# Shaping a nanobody against rat serine protease inhibitor Kazal-type 13

Our target is serine protease inhibitor Kazal-type 13 from Rattus norvegicus: ALIRSHTFSNWPKPPCKMYYPIDPDYEANCPDVIALVCATNGLNYKNECFFCIDRWEFGPHIEFVKYGKCE

Our starting binder is this nanobody: EVQLVESGGGLVQPGGSLTLSCAASGFTVSDYNNAWYRQAPGKKRELVAGILPNGGTAYMDSVKGRFTISRDNAKNSVYLQMNSLRAEDTAVYYCATRLYYPSPDGVIFKKLWGQGTLVTVSS

The predicted pose of the binder on its target:
Amino acid sequence: ALIRSHTFSNWPKPPCKMYYPIDPDYEANCPDVIALVCATNGLNYKNECFFCIDRWEFGPHIEFVKYGKCE
Amino acid sequence: EVQLVESGGGLVQPGGSLTLSCAASGFTVSDYNNAWYRQAPGKKRELVAGILPNGGTAYMDSVKGRFTISRDNAKNSVYLQMNSLRAEDTAVYYCATRLYYPSPDGVIFKKLWGQGTLVTVSS
């Protein structure tokens, strides 16, 4: 069993493989929870779900920068 | 009621150019991700180009440098400028917007599609 992470040193990058769209009409359902993700496109995503959906659609130029608001 | 309406498709010779237009109604186009997709006979629909609310763009490798996606917020419209067209660019082109709606458990994303416009590249 996986040991639950509970420290800031173990904040992993978003696991976008969990958000892979099955078909082109994919209707994603994301939690409405603020856990900001800053990306290289300059956008603040509400959470990793929002970030990963864009990354799957628009590809590798959208990269993770950090958790939190972009500067 | 939300709607996307494409126009500008047609028959063009290899090396030619076309501009596709996508007029949006019922929502503000600059608030959402907008994209052009295409589907050739017998193939899956594929992303061609996308534009984000902040103006950032993405292109598939085979069209990079030849196609340009753009947005005119005053006309609530998205465009695809296609230059140096090749036979393999022949397809029905679709405008798409990923809309989102609140739900009890979160946010649901749903893609809105236009009717499609045919582009044929042939001598």
């Amino acid at each position: 069993a996986l040991i639950r992470s509970h420290t800031f040193s173990n904040w992993p990058k978003p696991p976008c493989k969990m958000y892979y769209p099955i078909d082109p009409d994919y209707e994603a359902n994301c939690p409405d929870v603020i856990a900001l993700v800053c990306a290289t496109n300059g956008l603040n995503y509400k959470n990793e779900c929002f970030f990963c959906i864009d990354r799957w659609e628009f590809g590798p130029h959208i990269e993770f920068v950090k958790y939190g608001k972009c500067e | 009621e939300v709607q996307l309406v494409e126009s500008g498709g047609g028959l063009v010779q290899p090396g030619g150019s076309l501009t596709l237009s996508c007029a949006a109604s019922g929502f503000t186009v600059s608030d959402y991700n907008n994209a052009w997709y295409r589907q050739a006979p017998g193939k899956k629909r594929e992303l061609v180009a996308g534009i984000l609310p902040n103006g950032g763009t993405a292109y598939m490798d085979s069209v990079k440098g030849r196609f340009t996606i753009s947005r005119d917020n005053a006309k609530n419209s998205v465009y695809l400028q296609m230059n140096s067209l090749r036979a393999e660019d022949t397809a029905v082109y679709y405008c798409a917007t990923r809309l989102y709606y609140p739900s009890p458990d979160g946010v649901i994303f749903k893609k809105l599609w236009g009717q499609g416009t045919l582009v044929t590249v042939s001598s």

Let's look at the site, numbering each chain sequentially rather than by an antibody scheme. The target offers a helical face with F50, I53, D54, E57 and F58, a strand running through A28, N29 and C30, and a patch around N41 and L43. The nanobody's CDR3 loop meets both strand and helix, while CDR2 reaches target N41, L43, F58 and H61. CDR1 and the framework add further contacts.

Every structure here, and every gain, loss or lack of change, is a computational estimate rather than a measurement. All mutations are in the binder, and each variant is built on and compared with the best design so far, which we call the baseline.

## N33→M + G50→F

We begin with N33→M + G50→F, and predicted affinity is lower. In the baseline, binder N33 hydrogen-bonds to target D54 and rests against target F58, which binder G50 only grazes. Methionine cannot replace that hydrogen bond, a plausible cost, but the variant's placement is uncertain and we cannot separate the two mutations.

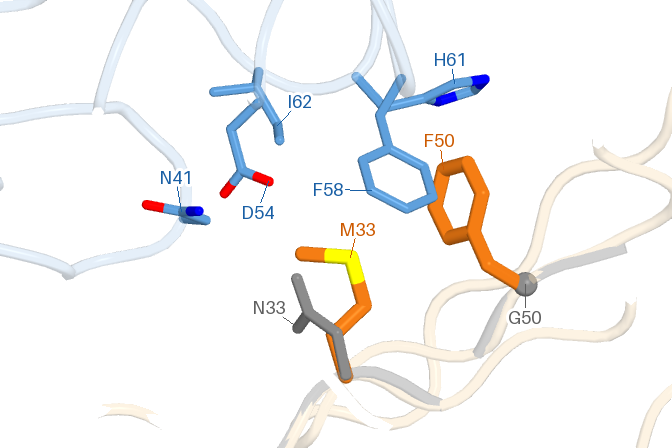
N33→M + G50→F near target D54, F58 and H61, with the old binder laid onto the new pose, old side chains gray, new ones orange and target residues blue. Throughout, dashed lines are the polar contacts of just the one model drawn; the description keeps to bonds found in a majority of the models.

## N54→F + A58→H + F109→V

Together, N54→F + A58→H + F109→V leave predicted affinity about the same. Binder F54 lies against target N41 and L43 but loses the hydrogen bond to the N41 backbone, while binder H58 gains one to target H61. The smaller V109 keeps its backbone bond to target A28 but no longer packs against that strand. Gains and losses may cancel, and the baseline stays.

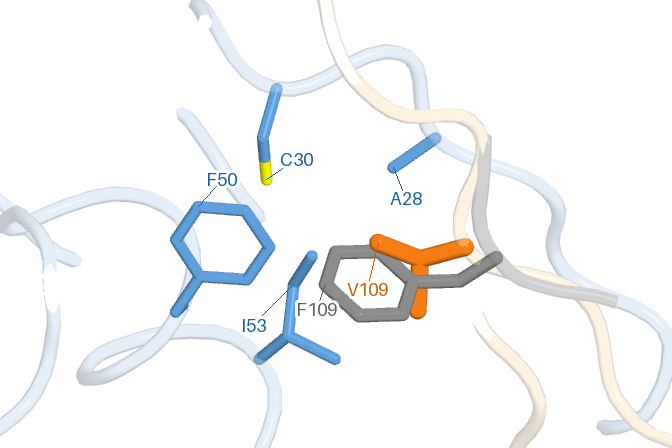
F109→V beside target A28, C30, F50 and I53.

## N34→F + D105→K + K111→Y

The calculation disfavors N34→F + D105→K + K111→Y. Binder N34 and D105 hardly reach the target, whereas K111 forms a salt bridge with target E57 and a hydrogen bond to the target P24 backbone. Losing that positive charge is a reasonable suspect, although we have no dependable model of the variant to check.

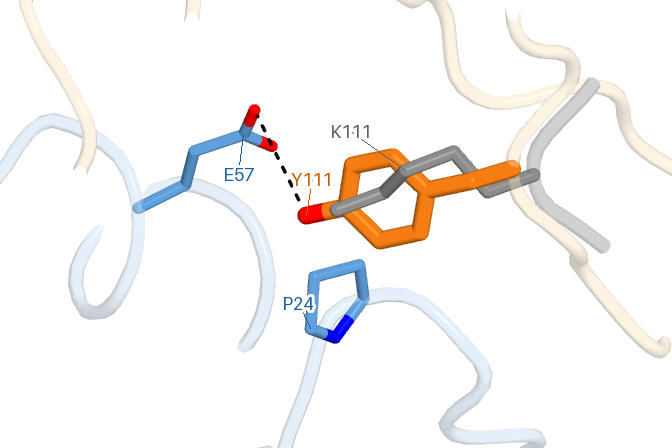
K111→Y with target P24 and E57.

## V107→I

V107→I is predicted to be harmless, though it offers no advantage and is not kept. Like valine, isoleucine at this CDR3 position pairs its backbone with target C30 and sits against target D32 and F50. It adds a backbone hydrogen bond to target N29. The site seems to have room for a slightly larger hydrophobic side chain.

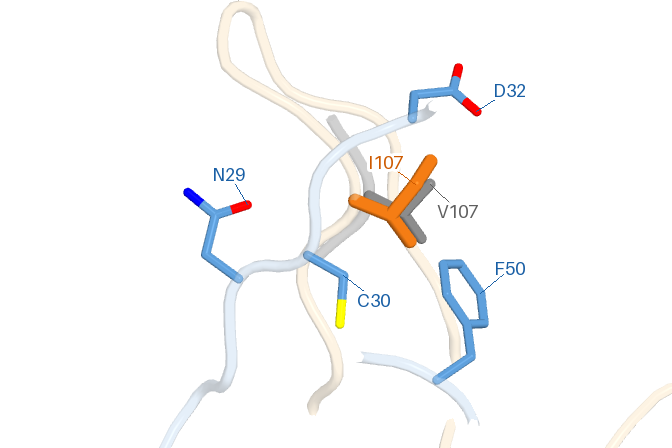
V107→I among target N29, C30, D32 and F50.

## V107→Q

With V107→Q, predicted affinity decreases. The new contacts cannot be assigned reliably, but this single mutation does isolate the position. We can infer that a flexible, polar amide is a poor substitute for valine against the ring of target F50.

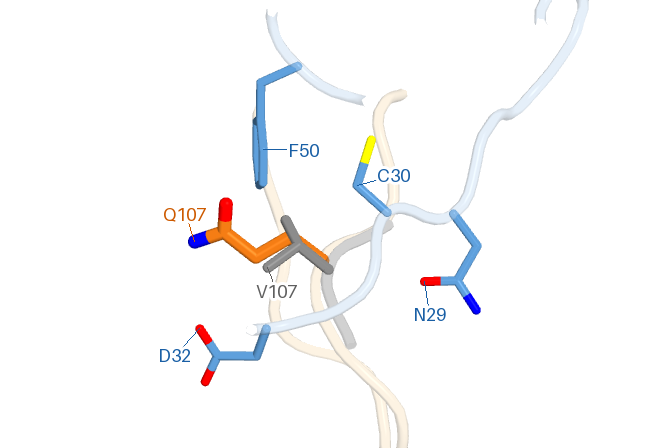
V107→Q among target N29, C30, D32 and F50.

## N33→Y + R98→N + S103→Y

N33→Y + R98→N + S103→Y is predicted to destabilize the complex. Binder R98 ordinarily bridges to target D54 and E57, binder N33 also bonds to D54, and binder S103 just brushes target N29. A short, neutral asparagine cannot supply those salt bridges. That may explain the loss, but three residues change and the resulting pose is doubtful.

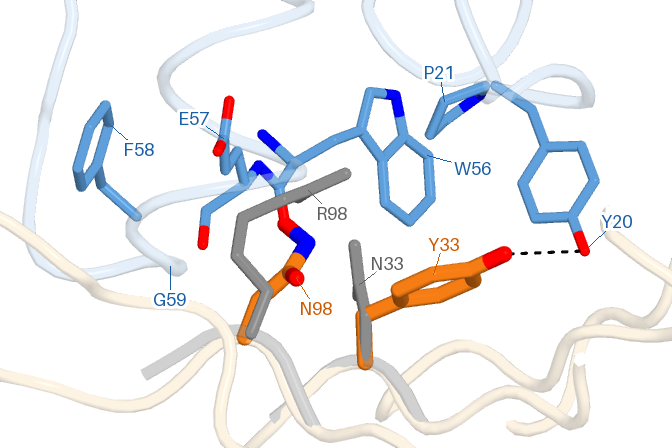
R98→N + N33→Y, with the old binder laid onto the new pose, near target Y20, W56, E57 and F58.

## T57→A + L99→M + F109→I

Predicted affinity is essentially unchanged by T57→A + L99→M + F109→I, so we keep the baseline. Binder positions 57 and 99 have little or no target contact before or after. I109 preserves the backbone bond to target A28 and packing with target C30 and F50, but gives up packing with A28 and I53. An aromatic ring appears dispensable here.

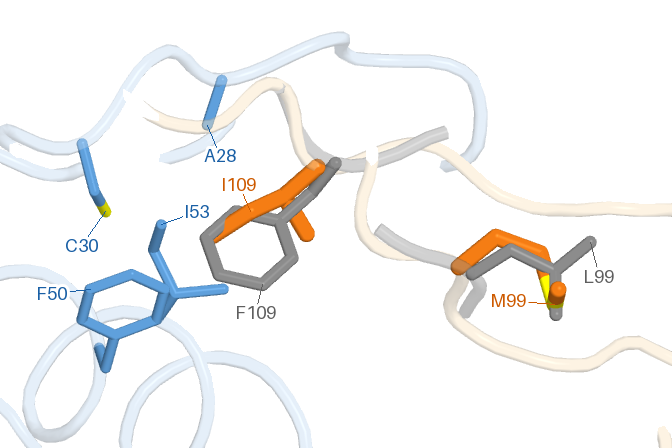
F109→I + L99→M, shown with target A28, C30, F50 and I53.

## N54→V + I108→S

N54→V + I108→S is disfavored by the calculation. Valine lacks the amide with which binder N54 can bond to the target N41 backbone, and serine offers less surface than binder I108 lays against target E27. Either loss could matter, and the variant's geometry is too uncertain to say more.

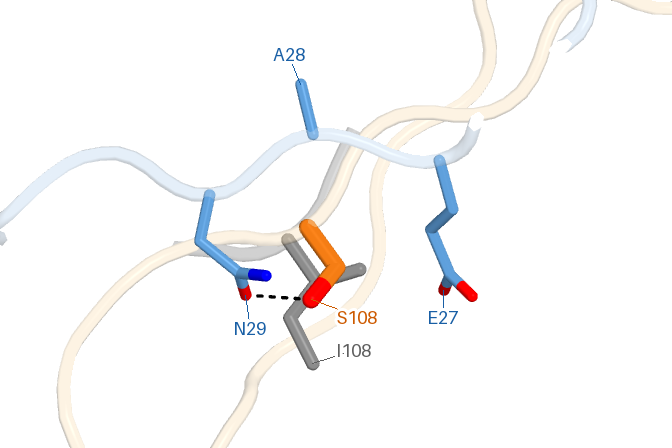
I108→S beside target E27, A28 and N29.

## A35→F

A35→F is predicted to be neutral. The ring turns a marginal CDR1 contact into packing against target E57 and F58. Meanwhile, binder N33 and L47 lose their contacts with F58, and binder Y37 loses its hydrogen bond to E57. The extra bulk seems to trade one set of contacts for another, and it is not carried forward.

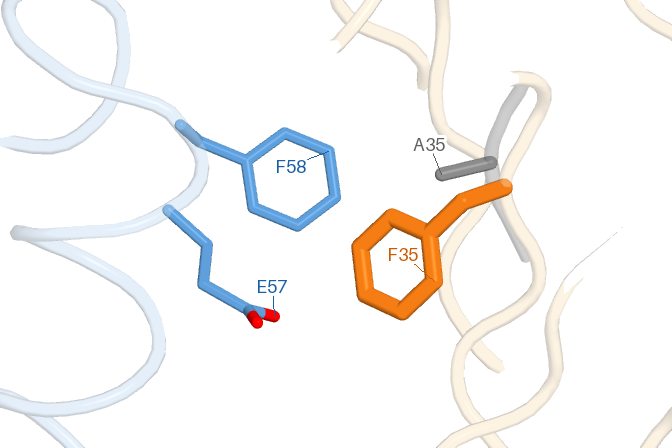
A35→F with target E57 and F58.

## R98→I + F109→L + K111→R

For R98→I + F109→L + K111→R, predicted affinity is lower. All three binder positions meet the target helix in the baseline. Leucine keeps 109 hydrophobic and arginine keeps 111 positive, but isoleucine removes the charge facing target D54 and E57. Chemistry therefore points toward position 98, though no trustworthy pose backs that inference.

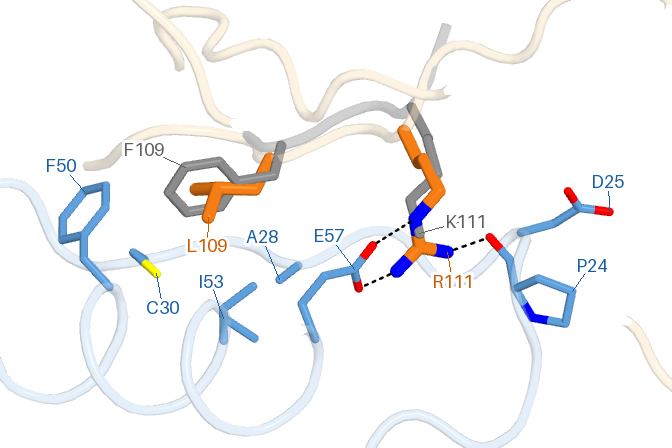
F109→L + K111→R with target P24, A28, F50, I53 and E57.

## A58→Q

A58→Q makes little difference to predicted affinity, and alanine stays. Glutamine remains against target F58 and adds a hydrogen bond to its backbone, but loses the packing with target H61. Notice that an extra hydrogen bond need not bring a net gain, since polar groups must give up water to form it.

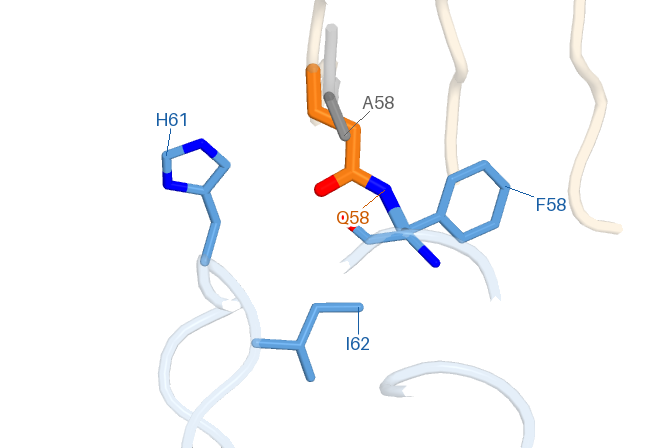
A58→Q near target F58, H61 and I62.

## V107→L + F109→S

V107→L + F109→S is predicted to be slightly harmful. In the baseline, both binder residues bond to the target strand through their backbones and cover target F50 with their side chains. Serine would plausibly leave some of that hydrophobic surface bare, but the new arrangement is unresolved and leucine may contribute too.

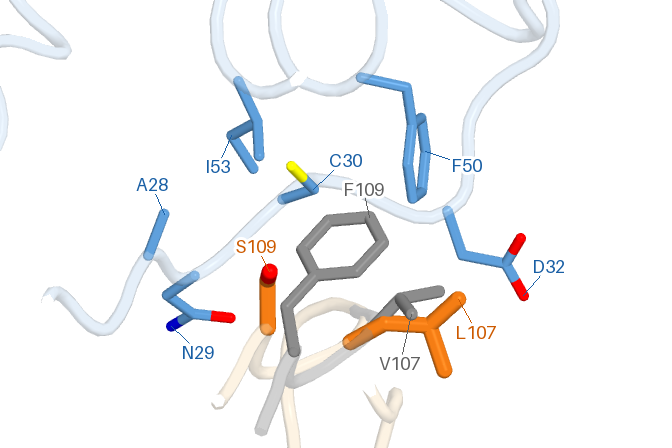
F109→S + V107→L with target A28, C30, D32, F50 and I53.

## G50→F + R98→K + F109→L

With G50→F + R98→K + F109→L, predicted affinity increases, and this becomes the baseline. The binder's new F50 settles against target F58 and H61, while binder L52 loses contact with F58. K98 retains the salt bridges to target D54 and E57. L109 keeps the backbone bond to target A28 and packing with target C30, F50 and I53.

Filling the space beside glycine is an attractive explanation. However, G50→F and F109→L each also occur in a disfavored variant, so the credit belongs to the combination.

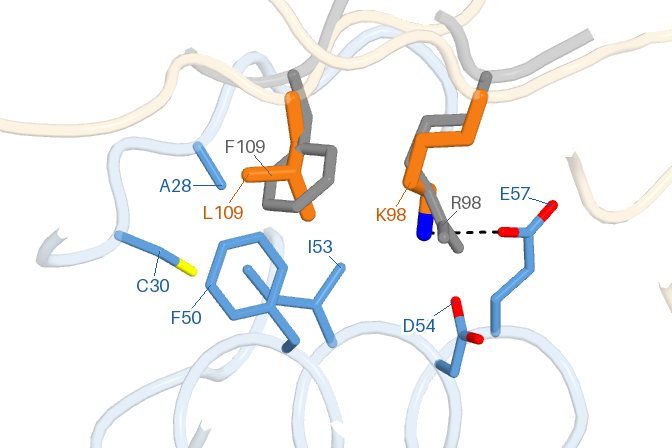
F109→L + R98→K with target A28, C30, F50, I53, D54 and E57.

## P53→M + V107→N + L109→I

Predicted affinity is far lower for P53→M + V107→N + L109→I. Binder P53 has no lasting target contact, although it may shape CDR2, and isoleucine at 109 is tolerated in an earlier combination. Asparagine at 107 echoes glutamine, putting an amide where valine meets target F50. That is suggestive, but without a reliable pose the size of the drop remains unexplained.

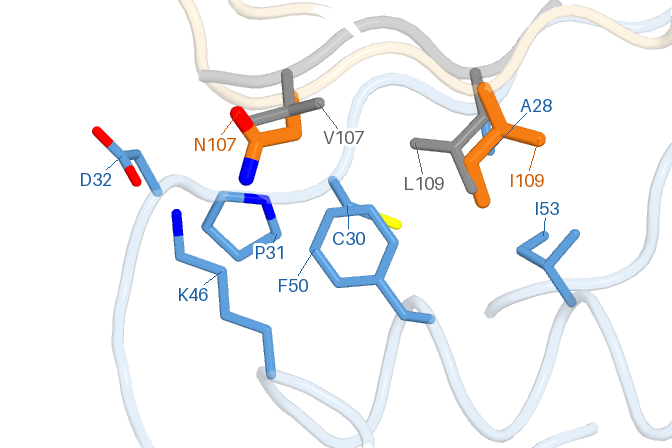
L109→I + V107→N near target A28, C30, D32, F50 and I53.

## A35→M + P53→T + A58→T

The calculation slightly disfavors A35→M + P53→T + A58→T. Binder M35 reaches target F58, T53 skims target L43, and T58 stays against target H61. Elsewhere, binder N33 and F50 lose packing with target F58 and H61 respectively, and binder N54 loses its bond to target N41. Disturbing these neighbors may outweigh the added contact.

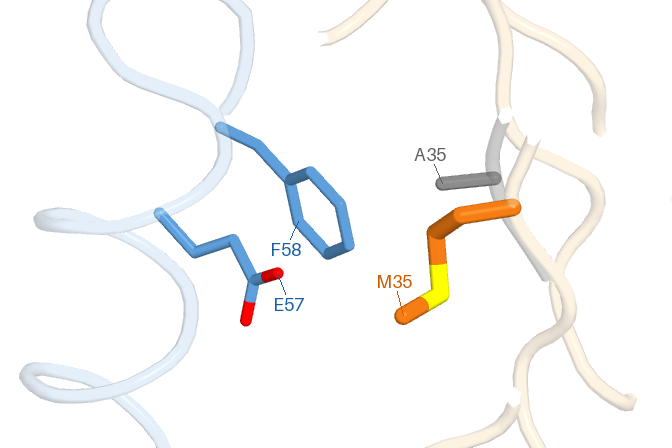
A35→M beside target E57 and F58.

## N54→S

On its own, N54→S is predicted to be harmful. Asparagine bonds to the target N41 backbone and leans on target L43, whereas serine holds no consistent contact, and several other contacts shift. Reach may be what matters: the larger phenylalanine, tolerated in an earlier combination, still touches both target residues without the hydrogen bond.

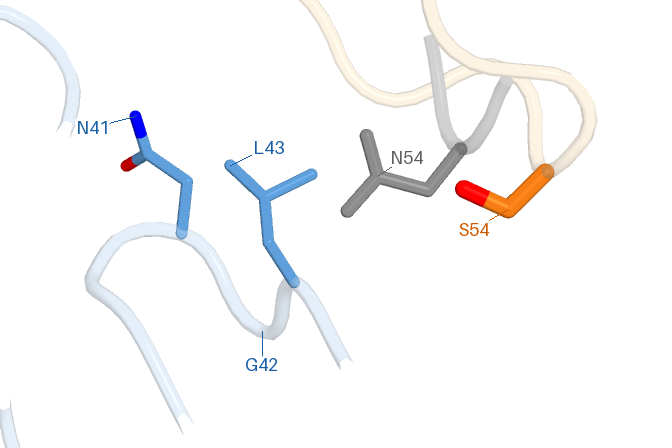
N54→S with target N41, G42 and L43.

## G56→V + K98→R

Predicted affinity is slightly higher with G56→V + K98→R, and both mutations enter the baseline. Binder V56 just reaches target N41. R98 keeps the salt bridge to target E57 and packing with target I53, but exchanges the D54 bridge for a hydrogen bond to the target Y26 backbone. Binder K110 also gains a bridge to target E27. We cannot assign this small gain to either mutation.

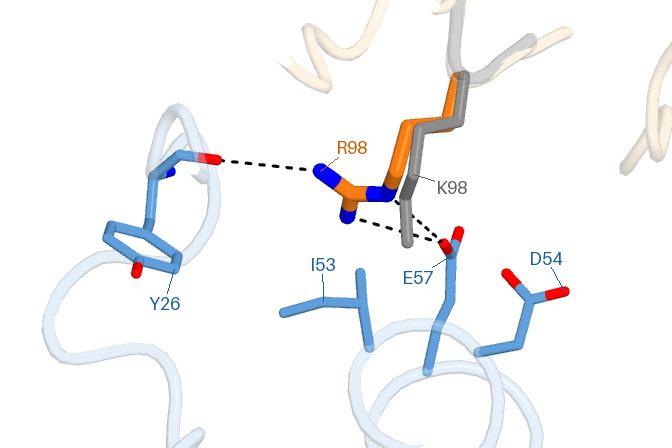
K98→R among target Y26, I53, D54 and E57.

## A35→Y + F50→D + V107→M

A35→Y + F50→D + V107→M is predicted to be roughly neutral, and the baseline stands. Binder Y35 hydrogen-bonds to target E57 and presses against target F58, while binder D50 keeps contact with F58 but loses target H61. M107 maintains the backbone pairing with target C30 and packing with target F50. Perhaps the ring at 35 compensates for the one removed at 50.

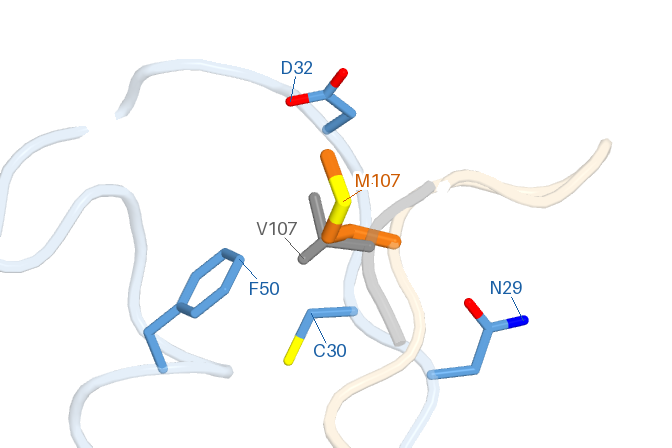
V107→M with target N29, C30, D32 and F50.

## V56→H

V56→H is predicted to stabilize the complex, and we carry it forward. Where valine makes only glancing contact with target N41, histidine both lies against it and hydrogen-bonds to it. Binder W113 also gains packing with target D25. The gain belongs to this single mutation, plausibly because a longer, polar side chain suits the target's amide.

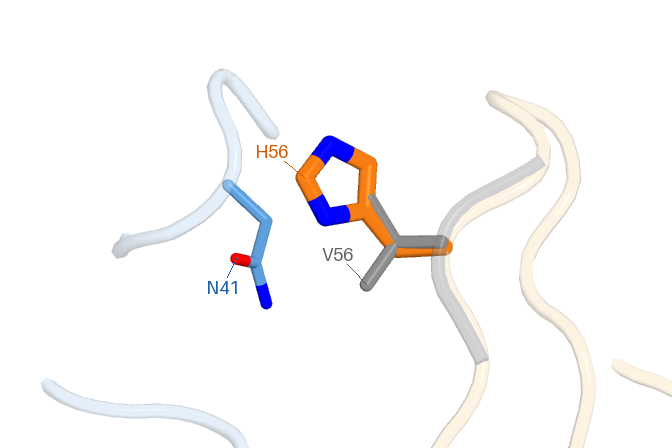
V56→H beside target N41.

## The design with G50→F + G56→H + F109→L

That last variant is the best overall, and here is its sequence: EVQLVESGGGLVQPGGSLTLSCAASGFTVSDYNNAWYRQAPGKKRELVAFILPNGHTAYMDSVKGRFTISRDNAKNSVYLQMNSLRAEDTAVYYCATRLYYPSPDGVILKKLWGQGTLVTVSS

It differs from the start by G50→F + G56→H + F109→L, since position 98 has returned to arginine. Its predicted affinity is far higher than that of the starting design, with moderate confidence in the modelled interface.

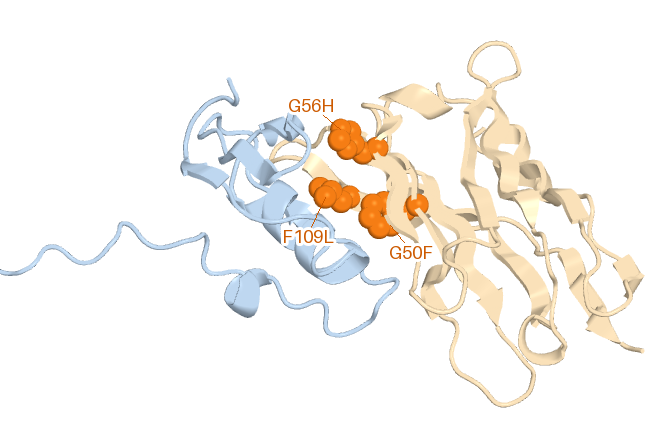
The whole final complex, with the target pale blue, the binder pale orange and the side chains that differ from the start as orange spheres.

## What this target wants from a binder

Along the target strand, the predictions favor backbone pairing from binder 107 and 109 to target C30 and A28, with hydrophobic side chains covering target F50 and I53. Valine or isoleucine suits 107, and several nonpolar residues, including leucine, are accommodated at 109.

At the helix, they favor positive charge facing target E57 and nearby D54: arginine or lysine at binder 98, and lysine at 111. Binder N33 and Y37 supply hydrogen bonds to the same acids, and binder F50 covers target F58 and H61. Here the evidence comes from contacts and combined mutations.

Around target N41 and L43, they favor side chains that reach the surface and can hydrogen-bond to it, with single mutations supporting histidine at binder 56 and asparagine at 54.

The predictions argue against amides at binder 107 and a short side chain at 54, and more tentatively against serine at 109 or removing the charge at 98 or 111. Extra bulk at binder 35 or 58 brings no predicted benefit in these variants, so always weigh a new contact against those it displaces.